An arginine on a helix of the target, flanked by aromatic side chains and lysines, marks a site that offers both positive charge and hydrophobic surface. The target is a bacterial mRNA interferase toxin of the RelE/StbE family, from a type II toxin-antitoxin system, and the binder is an antibody Fv.

Target sequence: MIKVVFTPHFRKSYKKLVKNSEKLKSVIHEKLKLFERNPLDPSLKNHNLKGKLKGYRAIVIGYDLRAIFRCEDEIVIFFDIGTHDEVYGG

Starting design: VH: EVQLQQSGTVLARPGASVKMSCKASGYTSRVATYHWVKQRPGQGLEWIGTIDDKRRHTSYNQKFKGKAKLTAVTSASTAYMEVSSLTNEDSAVYYCTRSVYTRSDIEVYWGQGTSVTVSS VL: DVLMTQTPLSLPVSLGDQASISCRSSQSLEPLLGDYFLEWYLQKPGQSPKLLIYKASNRASGVPDRFSGSGSGTDFTLKISRVEAEDLGVYYCFQDDDGGTFGGGTKLEIK

The predicted pose of the binder on its target:
Amino acid sequence: MIKVVFTPHFRKSYKKLVKNSEKLKSVIHEKLKLFERNPLDPSLKNHNLKGKLKGYRAIVIGYDLRAIFRCEDEIVIFFDIGTHDEVYGG
Amino acid sequence: EVQLQQSGTVLARPGASVKMSCKASGYTSRVATYHWVKQRPGQGLEWIGTIDDKRRHTSYNQKFKGKAKLTAVTSASTAYMEVSSLTNEDSAVYYCTRSVYTRSDIEVYWGQGTSVTVSS
Amino acid sequence: DVLMTQTPLSLPVSLGDQASISCRSSQSLEPLLGDYFLEWYLQKPGQSPKLLIYKASNRASGVPDRFSGSGSGTDFTLKISRVEAEDLGVYYCFQDDDGGTFGGGTKLEIK
Repeated sequence: MIKVVFTPHFRKSYKKLVKNSEKLKSVIHEKLKLFERNPLDPSLKNHNLKGKLKGYRAIVIGYDLRAIFRCEDEIVIFFDIGTHDEVYGG
Repeated sequence: EVQLQQSGTVLARPGASVKMSCKASGYTSRVATYHWVKQRPGQGLEWIGTIDDKRRHTSYNQKFKGKAKLTAVTSASTAYMEVSSLTNEDSAVYYCTRSVYTRSDIEVYWGQGTSVTVSS
Repeated sequence: DVLMTQTPLSLPVSLGDQASISCRSSQSLEPLLGDYFLEWYLQKPGQSPKLLIYKASNRASGVPDRFSGSGSGTDFTLKISRVEAEDLGVYYCFQDDDGGTFGGGTKLEIK
């Protein structure tokens, strides 16, 4: 059974995103629940990241939003969520 | 079985700094979060801050920003806290915790505490 | 910062009594997928705190079923259905939703 962890930084980023949008909160929850059921669902666009984030993966939450994670042993660890520039920049 | 061993008792002078450690033994290769907690004699628990073992992201209680500095060495399974510009108010027991939250479960371990005494 | 107001500060009981401890946060805690990052701890004299409840309502491994947690939003409660001598000590709530904050503690003691 795949175990999912949300890091403190992910949770902080999540709170910022949903503070002003109940609609975005619902979208994020729907995508994360879908990930738990079927992480390879095509609508997630689950893909490897390159460059500075090589070794990490992303799923697409919405238009510009990504959730960044890594698989380690049998644990999926979400490290960040935000716009492409927010999660990719750095 | 995971155990957290904290560094030994510190006797310090005002104005000095102290760096204490928290070493996990029996550790599996899981990503973890460390919290540091202060407890003065006869008083409650006070959260200092958190460090994310893998990415080294930190979050601090506003009261301790600039006062405490959290670091970690993942390959050594050890978290560190440095407390600077010591005063009598810093005399306390300092705990570390190591936690892994999953959707279905939690693992939380506490160290035995490090006693710091600042003599004027 | 999120403040956690814990009541009562002292809770004298007789063994076998039901006990109830409240924590209130200064702002609504934001659950993630229904999970609140709210914990309850027991600290006995001379010991490190021990986890009792996580995610507001889940008992940690090895915790007796007389302990239960509940709540949502700003209001959270720990209940002990039948107090035993081993339950005496100081109880703390802890939110890990936005930074970290402990409640002020509740001393459970014999009348």

Binder residues carry H: for the heavy chain or L: for the light chain, target residues have no prefix, and numbering is sequential along each chain. All structures and outcomes are predictions about the interface, untested by experiment.

That arginine is Arg11. The light chain initially forms salt bridges with it, Lys15 and Lys25, while the heavy chain lies over Pro8, His9 and the strand bearing Ile77 and Phe79. Each mutant is compared with the parent sequence, the best design so far.

## Two charged positions

Q: What happens when H:Lys54Thr/L:Asp97Tyr removes a charge from each chain?

A: The predicted effect is neutral, so the parent sequence stays. Salt bridges to Glu72 and Lys15 disappear, while packing against Phe79 and Lys15 survives. Relief of repulsion near Arg70 and a new hydrogen bond from L:Gln27 to Lys15 may compensate.

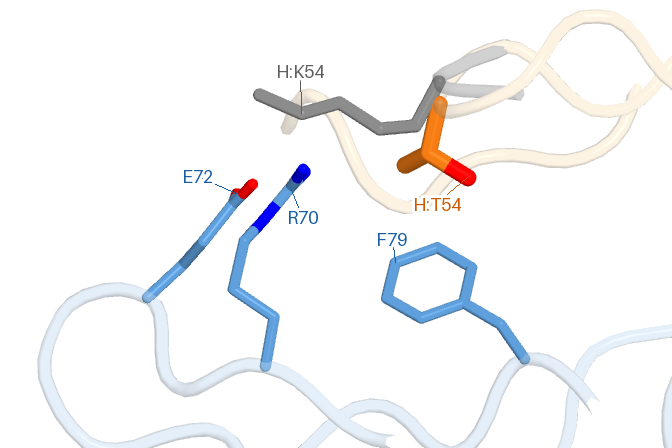
H:Lys54Thr is shown near Arg70, Glu72 and Phe79, with the old side chain gray, the new one orange and target residues blue. The close-ups each come from a single predicted structure, whose polar contacts are dashed; a bond that most other predictions lack is treated as absent in the text.

## Two heavy-chain loops

Q: How does H:His57Gln/H:Val100Tyr fare, altering CDR-H2 and CDR-H3?

A: The prediction is about the same, and neither mutation is kept. Tyrosine rests against Val5 and Ile75, but glutamine only grazes His9, and contacts with Pro8 and Phe79 are lost elsewhere. These changes may cancel.

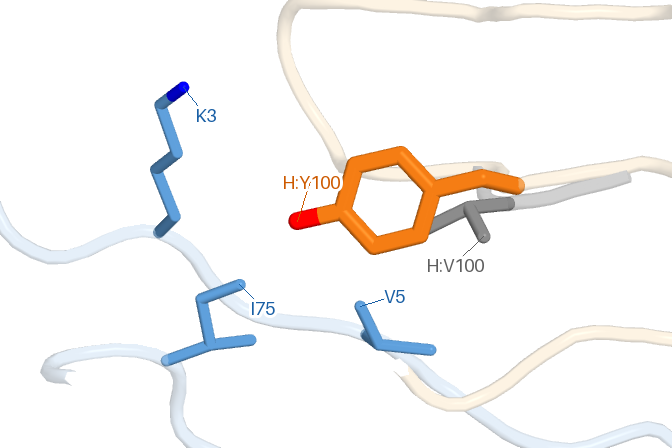
H:Val100Tyr is shown beside Lys3, Val5 and Ile75.

## A shorter acid in CDR-L1

Q: What does L:Glu30Asp do?

A: It brings no predicted gain or loss and is set aside. Aspartate retains the salt bridge to Lys25 but gives up glutamate's packing against Lys15, Val18 and Lys25. Elsewhere, H:Thr50 meets Pro8.

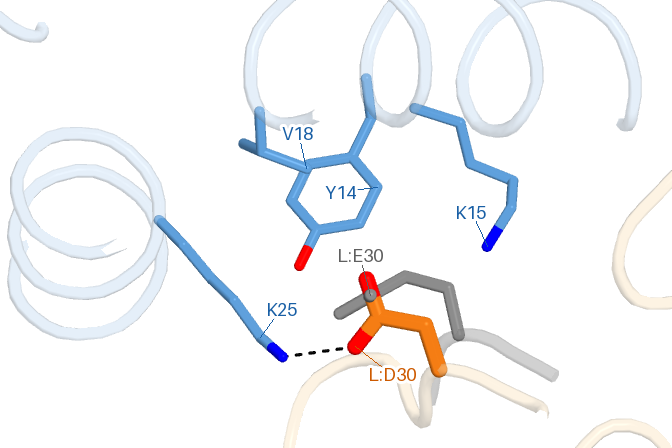
L:Glu30Asp appears among Tyr14, Lys15, Val18 and Lys25.

## A ring in CDR-H2

Q: What comes of the much larger side chain in H:Asp52Tyr?

A: The modelled interface holds level, and the parent sequence remains. Tyrosine lies against Thr7 and Phe79, which aspartate hardly reaches, but H:Lys54 loses Phe79. One contact seems to substitute for another.

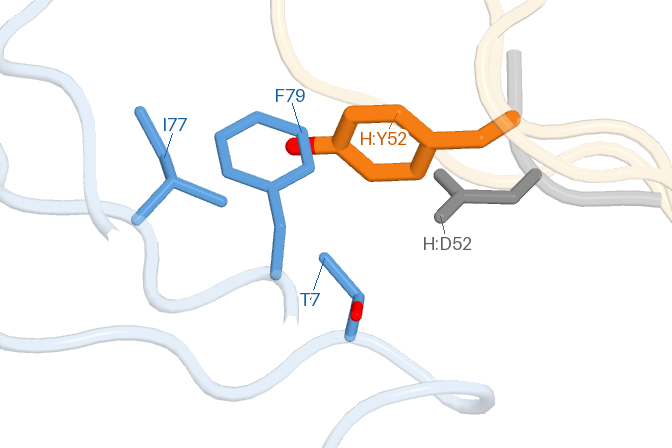
H:Asp52Tyr is drawn with Thr7, Ile77 and Phe79.

## A branched side chain in CDR-L1

Q: Does exchanging an acid for a hydrocarbon, L:Glu30Ile, matter?

A: Expected binding hardly changes, so the mutation is dropped. Isoleucine still touches Lys15 but loses Val18 and Lys25, salt bridge included. That bridge apparently contributes little.

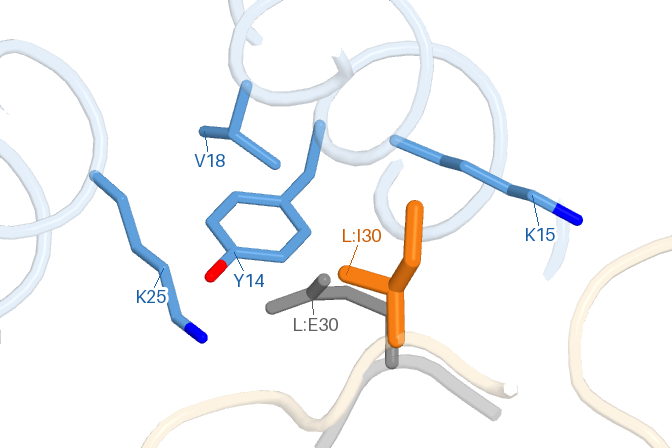
L:Glu30Ile is shown with Tyr14, Lys15, Val18 and Lys25.

## A longer acid in CDR-L3

Q: What does the extra methylene of L:Asp98Glu bring?

A: No appreciable change is predicted, and aspartate stays. Either acid forms a salt bridge with Lys15, whose flexible side chain can probably accommodate both lengths.

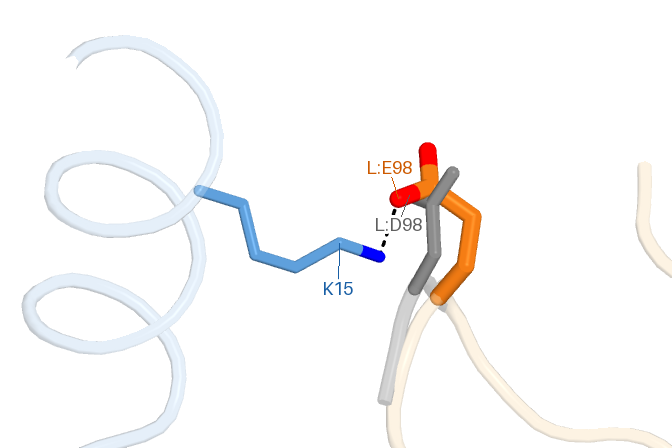
L:Asp98Glu appears next to Lys15.

## Aromatics in CDR-L1

Q: How does the design respond to L:Leu32Phe/L:Phe37Tyr?

A: The predicted effect is negligible, and the pair is left behind. L:Phe32 keeps leucine's contacts with Phe6, Phe10 and Tyr14 and adds Arg11, which either ring at position 37 also touches. Nearby, L:Glu30 loses Lys15 and L:Leu33 loses Lys33, so packing seems mostly redistributed.

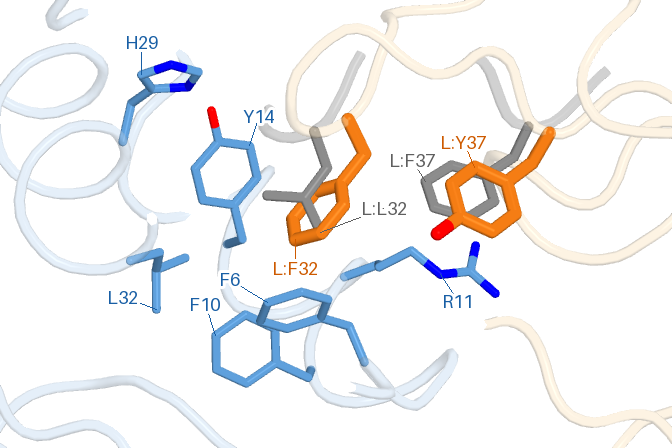
L:Leu32Phe/L:Phe37Tyr is drawn with the target's Phe6, Phe10, Arg11, Tyr14, His29 and Leu32.

## An amide in CDR-L3

Q: What if L:Asp96Asn keeps the shape but removes the charge?

A: The mutant is expected to bind about as well and is not adopted. The salt bridge to Arg11 goes, but the backbone hydrogen bond to it persists, which may be enough.

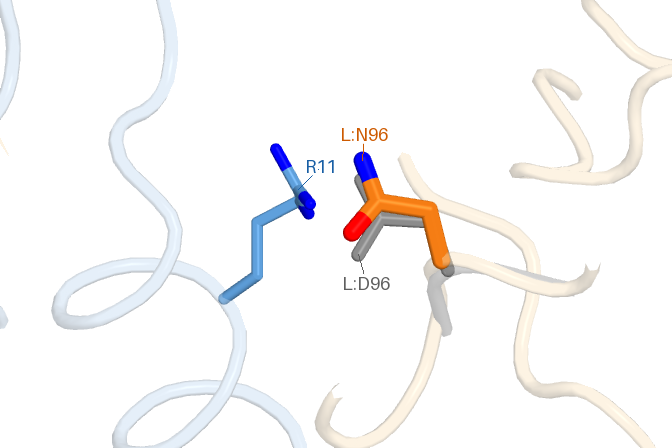
L:Asp96Asn is shown beside Arg11.

## An extra carbon in CDR-H3

Q: What does H:Val100Leu do?

A: The modelled interface improves, and this becomes the parent sequence. Leucine packs against Val5, a strand residue that valine only brushes, and L:Leu33 gains a backbone hydrogen bond to His29. Longer hydrophobic reach plausibly helps. Tyrosine also reaches Val5 without a gain, but its shape or the accompanying mutation could account for that.

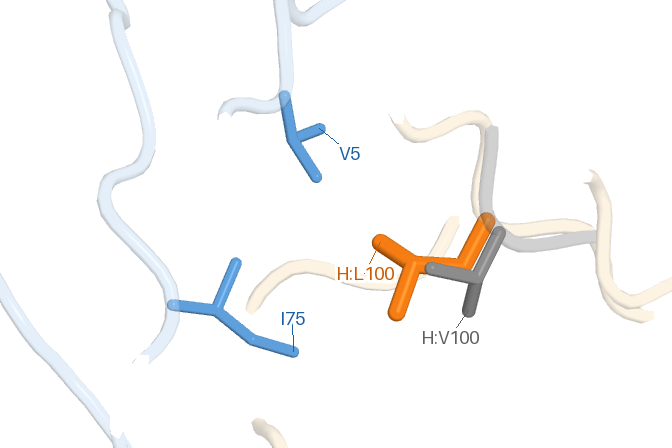
H:Val100Leu appears with Val5 and Ile75.

## CDR-L1 in a new background

Q: How does L:Glu30Asp behave with H:Leu100 in place?

A: Again the predicted effect is neutral, and glutamate stays. The Lys25 salt bridge survives, this residue's packing against Lys15 and Val18 goes, and L:Asp98 picks up packing against Lys15.

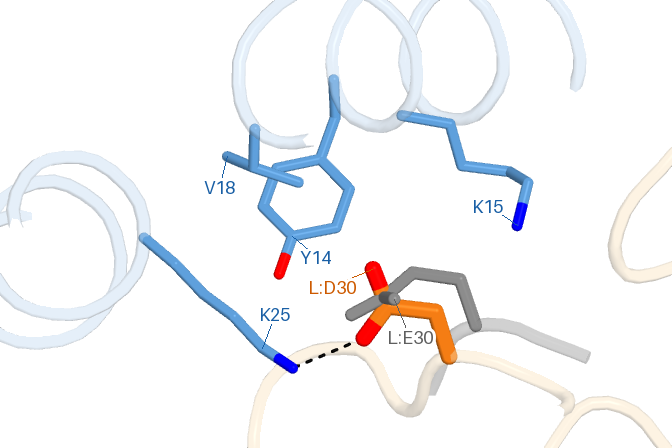
L:Glu30Asp is drawn near Tyr14, Lys15, Val18 and Lys25.

## CDR-H3 and CDR-L1 together

Q: What follows from H:Arg103Ile/L:Phe37Tyr?

A: This mutant is expected to be a stronger binder, and both mutations carry forward. Arginine's salt bridge to Glu36, backbone hydrogen bond to Val4 and packing against Val4 and Phe6 give way to isoleucine's contacts with Lys3 and Ile75. L:Tyr37 stays against Arg11.

Elsewhere, H:Tyr101 takes over Val5 from H:Leu100, L:Leu32 reaches Arg11, and the hydrogen bond to His29 disappears. A hydrophobic match with Ile75 may help, but neither mutation is tested alone, so the credit belongs to the pair.

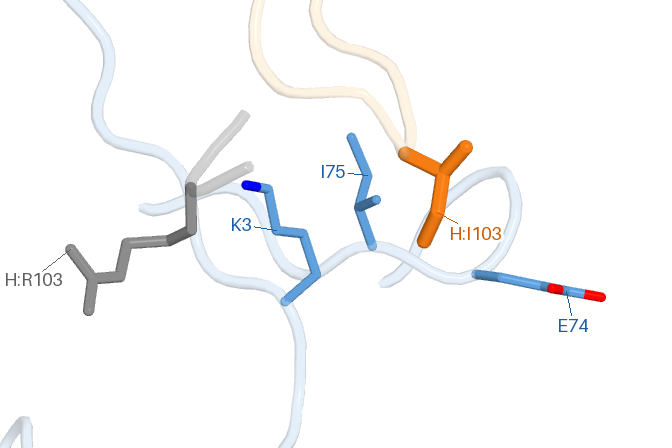
H:Arg103Ile is shown near Lys3, Glu74 and Ile75, with the old binder laid onto the new pose.

## A longer acid in CDR-H2

Q: Does the added length of H:Asp52Glu make a difference?

A: It gives a predicted gain and joins the parent sequence. Aspartate merely skims Phe79, whereas glutamate lies against Pro8 and His9 and hydrogen-bonds to the His9 backbone. L:Asp97 also gains a backbone hydrogen bond to Lys15, while L:Glu30 loses Tyr14 and Val18. Since tyrosine here is neutral in an earlier background, a well-placed hydrogen-bond acceptor probably matters more than bulk.

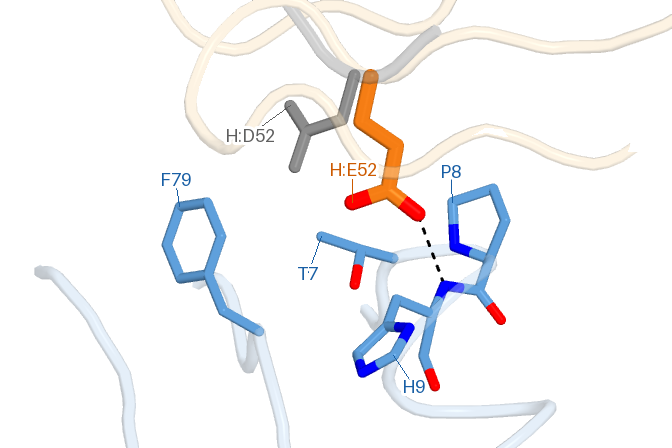
H:Asp52Glu appears with Thr7, Pro8, His9 and Phe79.

## Proline in CDR-H1

Q: What happens when H:Val31Pro constrains the backbone?

A: The modelled interface is essentially unchanged, and valine remains. Both compact side chains touch Glu72, Ile77 and Phe79, so they seem to fill the same role.

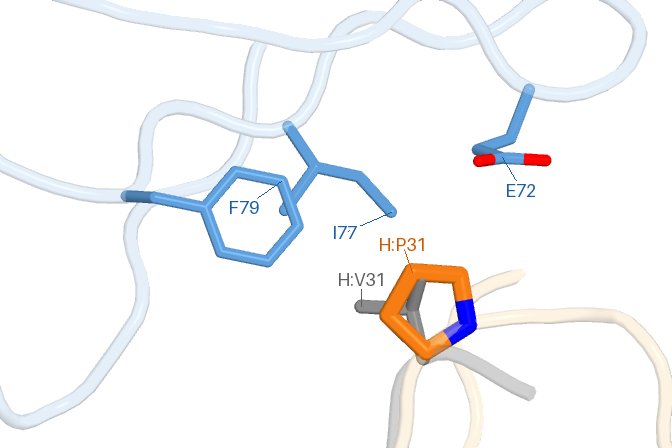
H:Val31Pro is drawn against Glu72, Ile77 and Phe79.

## Serine in CDR-L3

Q: How does L:Asp97Ser compare with the parent sequence?

A: Predicted binding is similar, so aspartate stays. Serine surrenders the salt bridge, backbone hydrogen bond and packing with Lys15. Neighbours may make up for it, as L:Gln27 hydrogen-bonds to Lys15 and L:Glu30 regains Tyr14 and Val18.

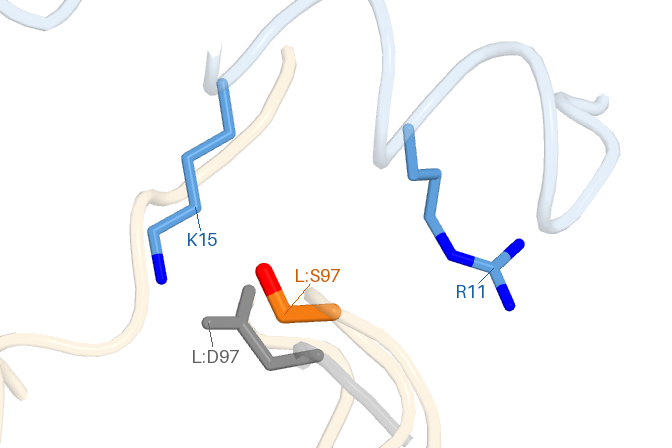
L:Asp97Ser is shown with Arg11 and Lys15.

## A ring in CDR-H1

Q: What does enlarging a threonine, H:Thr33Tyr, do?

A: The modelled interface deteriorates, and the mutation is rejected. Tyrosine still touches Pro8, but the binder shifts. H:Glu52 loses Pro8 and its hydrogen bond to His9, and H:Val31 loses Phe79. The ring probably needs too much room, and new hydrogen bonds from H:Ser29 and H:Arg30 to Asp73 apparently fail to compensate.

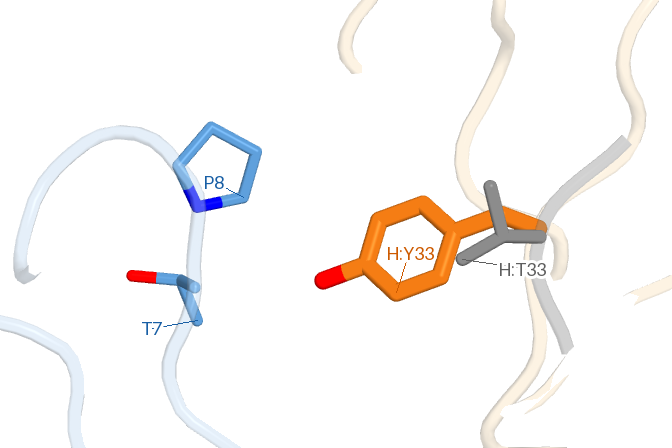
H:Thr33Tyr appears by Thr7 and Pro8, with the old binder laid onto the new pose.

## A hydroxyl for an acid

Q: What is the effect of L:Asp96Ser in CDR-L3?

A: The prediction stays level, and the parent sequence stands. Like asparagine, serine loses the Arg11 salt bridge but retains the backbone hydrogen bond, again suggesting that this charge is dispensable.

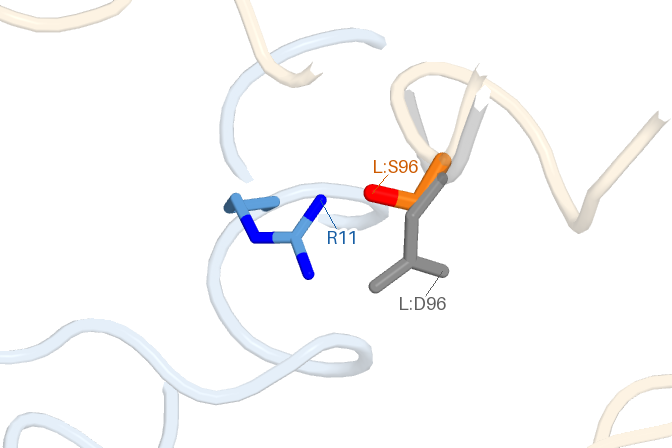
L:Asp96Ser is drawn beside Arg11.

## The resulting design

The best design carries H:Asp52Glu/H:Val100Leu/H:Arg103Ile/L:Phe37Tyr. It shows a large predicted gain over the start, and its interface is modelled with confidence.

Final sequence: VH: EVQLQQSGTVLARPGASVKMSCKASGYTSRVATYHWVKQRPGQGLEWIGTIEDKRRHTSYNQKFKGKAKLTAVTSASTAYMEVSSLTNEDSAVYYCTRSLYTISDIEVYWGQGTSVTVSS VL: DVLMTQTPLSLPVSLGDQASISCRSSQSLEPLLGDYYLEWYLQKPGQSPKLLIYKASNRASGVPDRFSGSGSGTDFTLKISRVEAEDLGVYYCFQDDDGGTFGGGTKLEIK

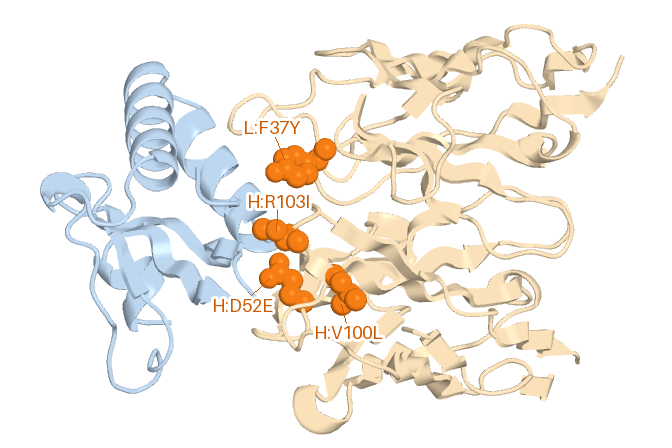
The whole final complex is shown with the target pale blue, the binder pale orange and the side chains that differ from the start as orange spheres.

## What this target wants

In the heavy chain, the predictions favor an acceptor long enough to reach the His9 backbone, as in H:Glu52, with small H:Thr33 against Pro8. Compact H:Val31, along with H:Lys54 and H:Arg55, covers the surface around Phe79. In CDR-H3 they favor aliphatic side chains near Val5 and Ile75, namely H:Leu100 and H:Ile103, the latter tested only alongside L:Tyr37.

In the light chain, hydrophobic L:Leu32 and L:Leu33 cover the patch around Phe6, while an aromatic ring at position 37 and the backbone at 96 engage Arg11. Acids complement the basic surface, although the charge of L:Glu30, L:Asp96 or L:Asp97 can be removed individually with little predicted cost. Extra aromatic bulk brings no predicted gain in these mutants, and it is best avoided at H:Thr33, where it shifts the modelled pose.